# A nanobody against a winged helix-turn-helix domain

An arginine projected from a helix of the target, a winged helix-turn-helix domain-containing protein, and met all three CDR loops of the starting nanobody. All structures and outcomes here were computed rather than measured, with each mutation judged from its predicted interface.

Target sequence: MSTNTKNQTNRILRYLRSGRGITPMSALTRFKCMRLAARIEELRDAGIRIHSRMMNRGGKRFACYSLA

Starting nanobody: QVQLQESGGGLVQPGGSLRLSCAASGFRVSYFTVGWFRQAPGKEREFVAASDEVDGSTNYADSVKGRFTISTDNAKNTVYLQMNSLNSGDTAVYYCAADQSNVVASPDESDYYYWGQGTQVTVSS

Here is the predicted structure of the unmutated complex.
Amino acid sequence: MSTNTKNQTNRILRYLRSGRGITPMSALTRFKCMRLAARIEELRDAGIRIHSRMMNRGGKRFACYSLA
Amino acid sequence: QVQLQESGGGLVQPGGSLRLSCAASGFRVSYFTVGWFRQAPGKEREFVAASDEVDGSTNYADSVKGRFTISTDNAKNTVYLQMNSLNSGDTAVYYCAADQSNVVASPDESDYYYWGQGTQVTVSS
């Protein structure tokens, strides 16, 4: 649990709290987070309810996460 | 599965102090807004204090500023309300509440999804 990883998890949670969904690309560009799914799992382990939805853009499939 | 359990209420003399505890299970308090509300007999429930460690925010009702302090022990997953300089106007049932949503340290009870059962605080001469 590095300080950098904990800071990423907090920033991602703040972003989700705004009512927006987050994708691997936006997590990377906004928060330099290379492993969004791991951060989401940490939040879920902490009791945060998070929906996931599969998206398709440009022939690529990826998850979009939002607060439930 | 989420539970909030308040404790630490009781009878205290005016000018005295009490510390309330809110033990949480099913979620980590460090990722939630956690608040305290109170309800005196015959009155509507009112905001007391709230904190959110993700945002680094605290919020206090004007009537308790300088007298009450909210704090968190993450190892025990417990939020505290230290109440000093108590007076008869502080007599109430105190409730702990929590939410994962976007209204950080909100003074509005409608922004909180999870609630405890309450603990009685009585300030009497």

That arginine was target R17. Numbering is sequential along each chain, without an antibody scheme. Each mutant was made from and compared with the parent, the best design up to that point.

## The CDR1 and CDR3 rim

Binder F27->Y added a hydroxyl to a ring that grazed target A46 and G47. There was reason to expect much weaker binding. The mutant could not be placed reliably on the target, suggesting that this position tolerated added polarity poorly.

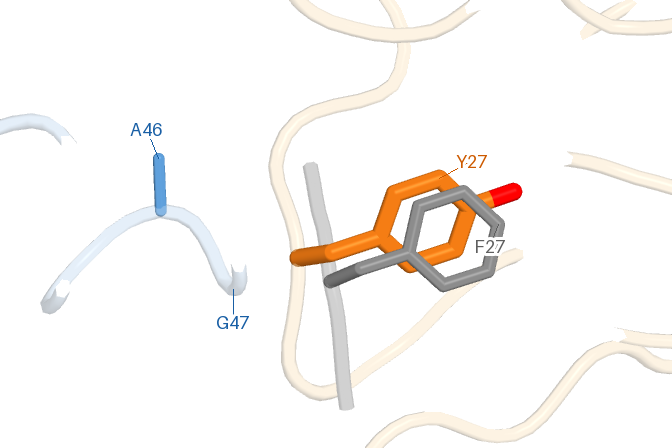
F27->Y beside target A46 and G47, with the old side chain gray, the new one orange and target residues blue. The close-ups each come from a single predicted structure, whose polar contacts are dashed; the description keeps to bonds found in a majority of the models.

Y113->A removed a CDR3 ring that had no stable contact with the target. Predicted affinity stayed about level, and the parent was retained. Alanine made no contact either, so little appeared to be at stake.

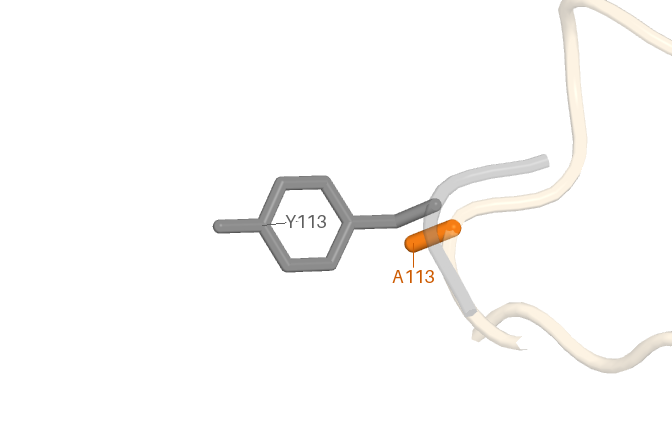
The binder mutation Y113->A.

## The helical face and adjoining loop

In Y31->N + V54->P + S101->Y, the old Y31 had rested against target T9, L13, L43 and A46, and V54 against L13, R14 and R17. S101 had only brushed R17. For this binder, the combination was predicted to hinder binding severely. No dependable complex emerged, plausibly because hydrophobic packing was lost and proline distorted CDR2, although the effects were not separated.

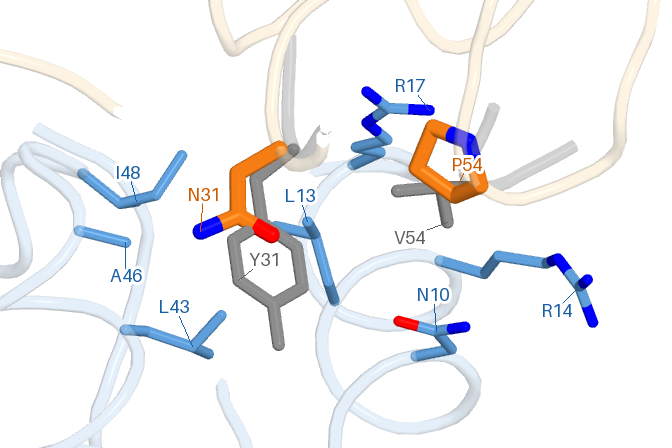
Y31->N and V54->P overlaid on the parent's pose, near target L13, R14, R17 and L43.

D52->Y + Q100->W replaced an aspartate salt-bridged to target R17 and a glutamine that lay against target I48 and R49, hydrogen-bonding to the latter's backbone. With this pair, modelled binding weakened greatly. The new contacts were uncertain, but neither aromatic residue seemed able to reproduce the original polar interactions.

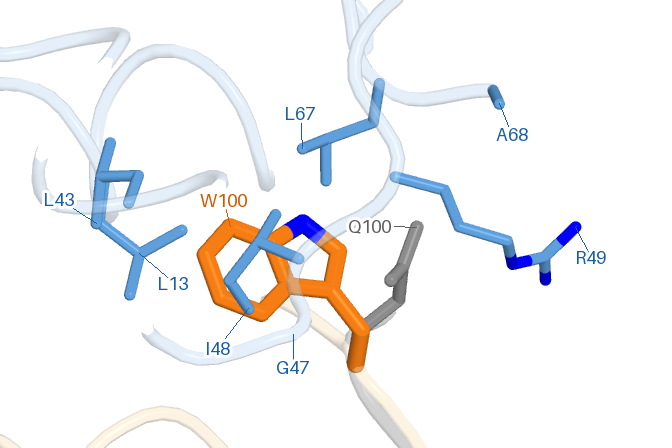
Q100->W overlaid on the parent's pose, near target I48, R49 and L67.

F32->R + Q100->Y altered the same glutamine and a phenylalanine that covered target G47 and I48. In this mutant, the computed interaction was much weaker. No binding mode was well defined. Charge in a nonpolar contact, loss of the glutamine's hydrogen bond, or both could have been responsible.

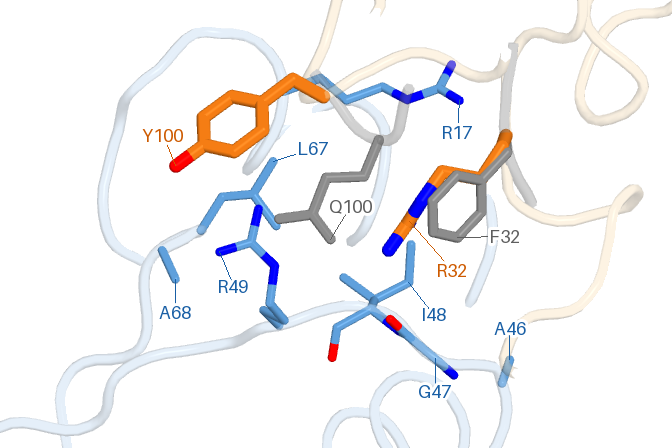
F32->R and Q100->Y overlaid on the parent's pose, near target G47, I48 and R49.

## Around the target's arginines

In D55->I + N102->L, the aspartate had scarcely reached target R14, while the asparagine had leaned on target R17 and hydrogen-bonded to its backbone. There was reason to expect stronger binding, and this mutant became the parent. I55 packed against R14, L102 bonded to R17 through its own backbone, and binder Y114 gained a hydrogen bond to target R49. Isoleucine may have suited the aliphatic stem of R14, but neither mutation was tested alone.

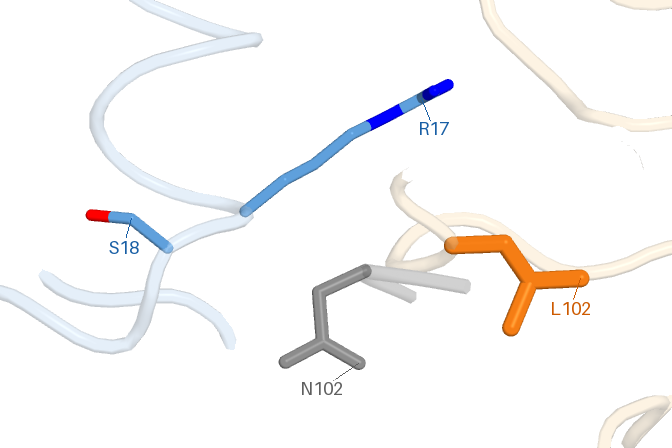
N102->L beside target R17 and S18.

R28->Y + D52->E + L102->E changed an arginine held against target A46 by packing and a backbone-to-backbone hydrogen bond, along with two partners of target R17. Predicted affinity fell far below the parent's. Without a reliable pose, the cause remained open, though the longer glutamate at position 52 might have misaligned the salt bridge.

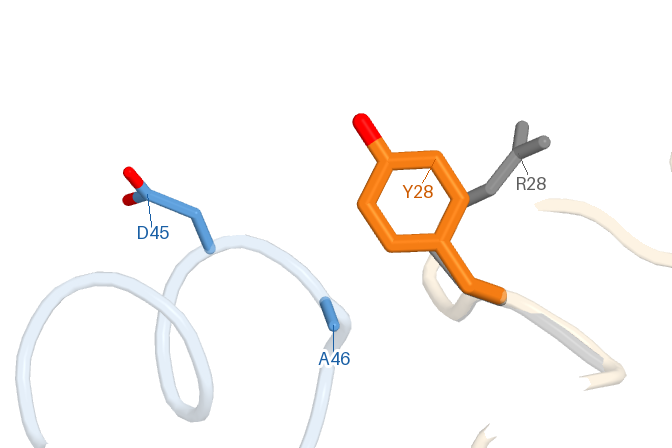
R28->Y overlaid on the parent's pose, beside target D45 and A46.

Y114->F removed the hydroxyl from the tyrosine hydrogen-bonded to target R49. The mutation was predicted to hinder binding greatly, and no clear docking was found. The lost bond offered at most a partial explanation, since the starting design had docked without it.

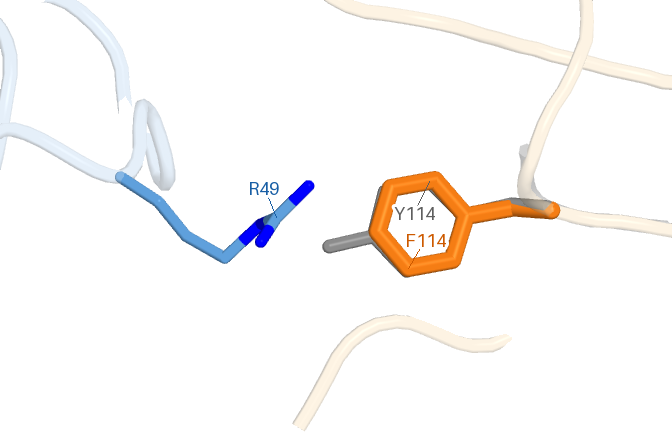
Y114->F overlaid on the parent's pose, beside target R49.

## The CDR1 aromatics and CDR2 tip

F27->D put an acid in place of the ring that skimmed target A46 and G47. With this mutation, modelled binding weakened sharply and the pose became uncertain. Together with the tyrosine result, this suggested that a fully nonpolar ring helped shape CDR1, a role its sparse target contacts did not reveal.

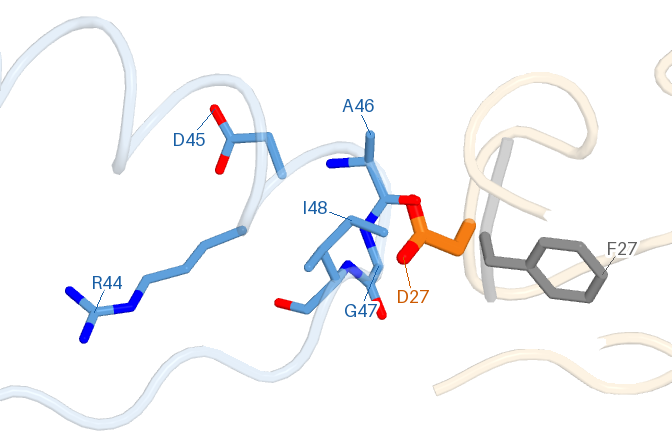
F27->D overlaid on the parent's pose, near target D45, A46 and G47.

In G26->L + F32->Y + I55->Y, the glycine had just reached target G47, F32 had covered G47 and I48, and I55 had lain along R14. In this mutant, the predicted interaction was greatly weakened. Its contacts could not be assigned. All three residues grew, so crowding was a possible cause.

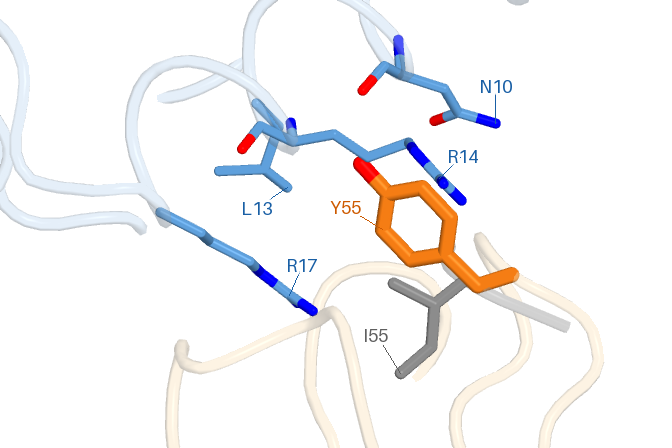
I55->Y overlaid on the parent's pose, near target N10, L13, R14 and R17.

Y31->V + F32->V + V54->D changed three residues that together covered the target patch around L13, L43 and I48. There was reason to expect far weaker binding. No trustworthy complex resulted, perhaps because the valines left space unfilled or the aspartate brought charge against L13.

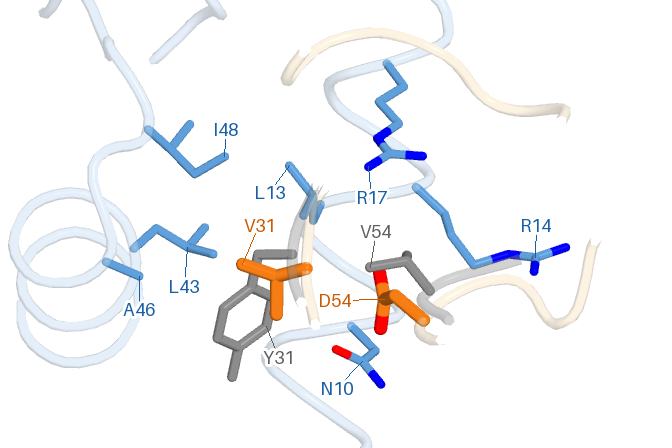
Y31->V and V54->D overlaid on the parent's pose, near target L13, R14, L43 and I48.

## CDR2 and CDR3 beside the helix

L102->V shortened a residue whose backbone hydrogen-bonded to target R17. Predicted affinity declined steeply from the parent's. Valine kept that bond, so the contacts did not explain the loss. Branching near the backbone may have strained CDR3.

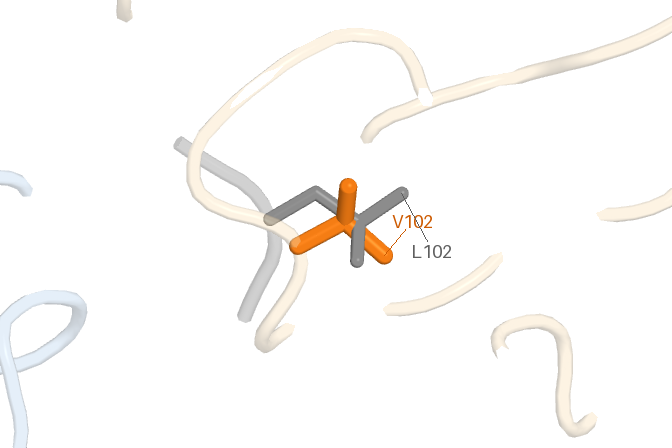
The binder mutation L102->V.

G56->D added a side chain at a CDR2 position without lasting target contact. For this binder, it was predicted to help binding, and it was carried forward. D56 made no stable contact either. Longer-range attraction to the arginine-rich target or a less flexible loop might have accounted for the gain.

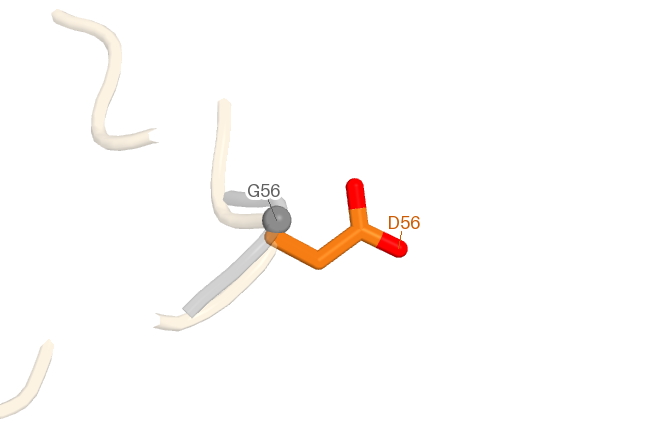
The binder mutation G56->D.

V103->T replaced a valine resting on target R17. With threonine, computed binding improved, and the mutant became the parent. T103 retained the packing, and its similar shape with an added hydroxyl may have better suited the charged end of the arginine.

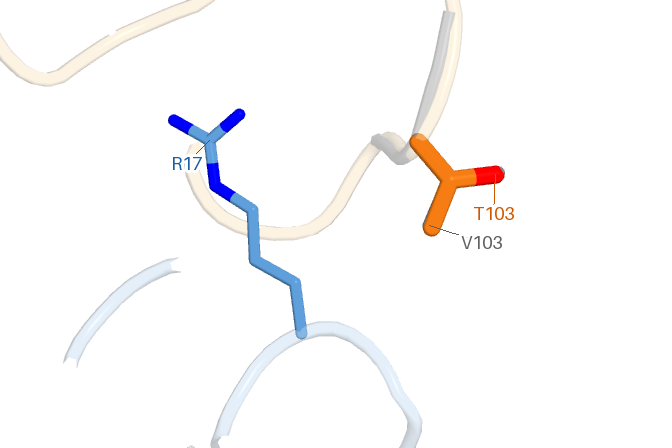
V103->T beside target R17.

## The periphery

S30->K + S110->K replaced two serines that lacked consistent target contact. The modelled interaction was essentially preserved, and the parent was kept. Neither lysine engaged the target, which probably explained the indifference.

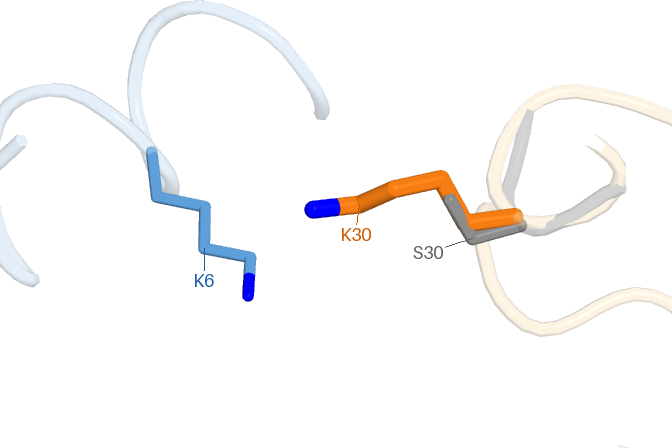
S30->K near target K6.

V34->M + A105->P + S110->K changed three residues that likewise made no regular contact. There was reason to expect stronger binding, and all three mutations were kept. None of the new residues engaged the target, but binder Y113 now packed against target R49, suggesting an indirect adjustment of the loops. The contribution of each mutation was unresolved.

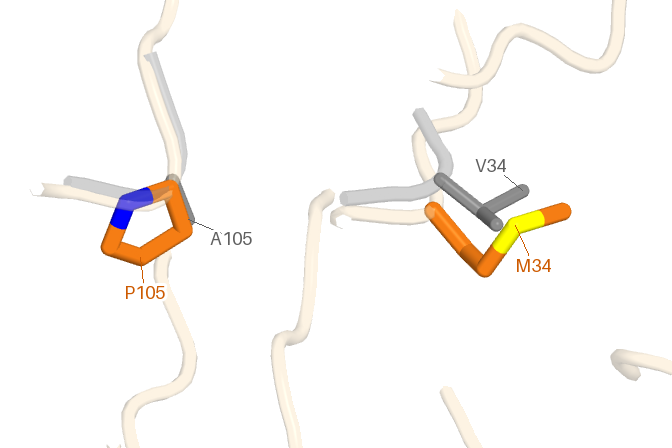
The binder mutations V34->M and A105->P.

## The assembled interface

The best design carried V34->M + D55->I + G56->D + N102->L + V103->T + A105->P + S110->K. It had a confidently modelled interface and was predicted to bind far better than the starting nanobody.

Final nanobody: QVQLQESGGGLVQPGGSLRLSCAASGFRVSYFTMGWFRQAPGKEREFVAASDEVIDSTNYADSVKGRFTISTDNAKNTVYLQMNSLNSGDTAVYYCAADQSLTVPSPDEKDYYYWGQGTQVTVSS

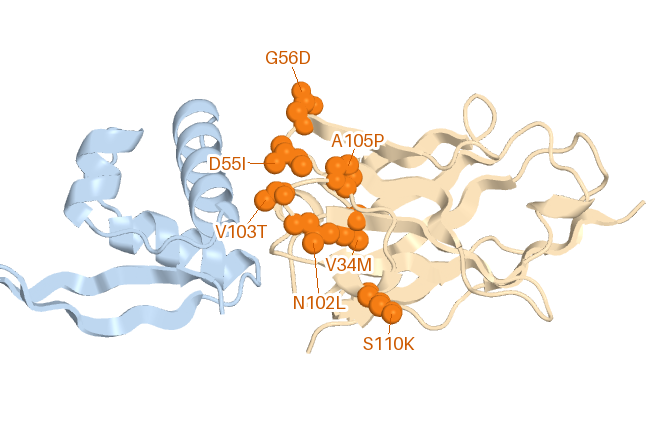
The whole final complex, with the target pale blue, the binder pale orange and side chains that differ from the start as orange spheres.

The predictions favored a binder that surrounded target R17, using a salt bridge from D52, backbone hydrogen bonds from Y31, Q100 and L102, and packing from a small polar T103. They also favored hydrophobic cover nearby: aromatic Y31 over target L13, L43 and I48, phenylalanines 27 and 32 at target G47, and aliphatic V54 and I55 along target R14. At target R49, the amide of binder Q100 bonded to the backbone while Y113 added packing.

Aspartate was preferred to glycine at binder position 56, leucine to valine at 102, and tyrosine to phenylalanine at 114, although Y114 was not among the final contacts. The predictions argued against polar replacements for F27. On the less direct evidence of combined mutations, they also argued against shrinking or charging the hydrophobic contacts, or placing bulky aromatics at positions 52 and 100.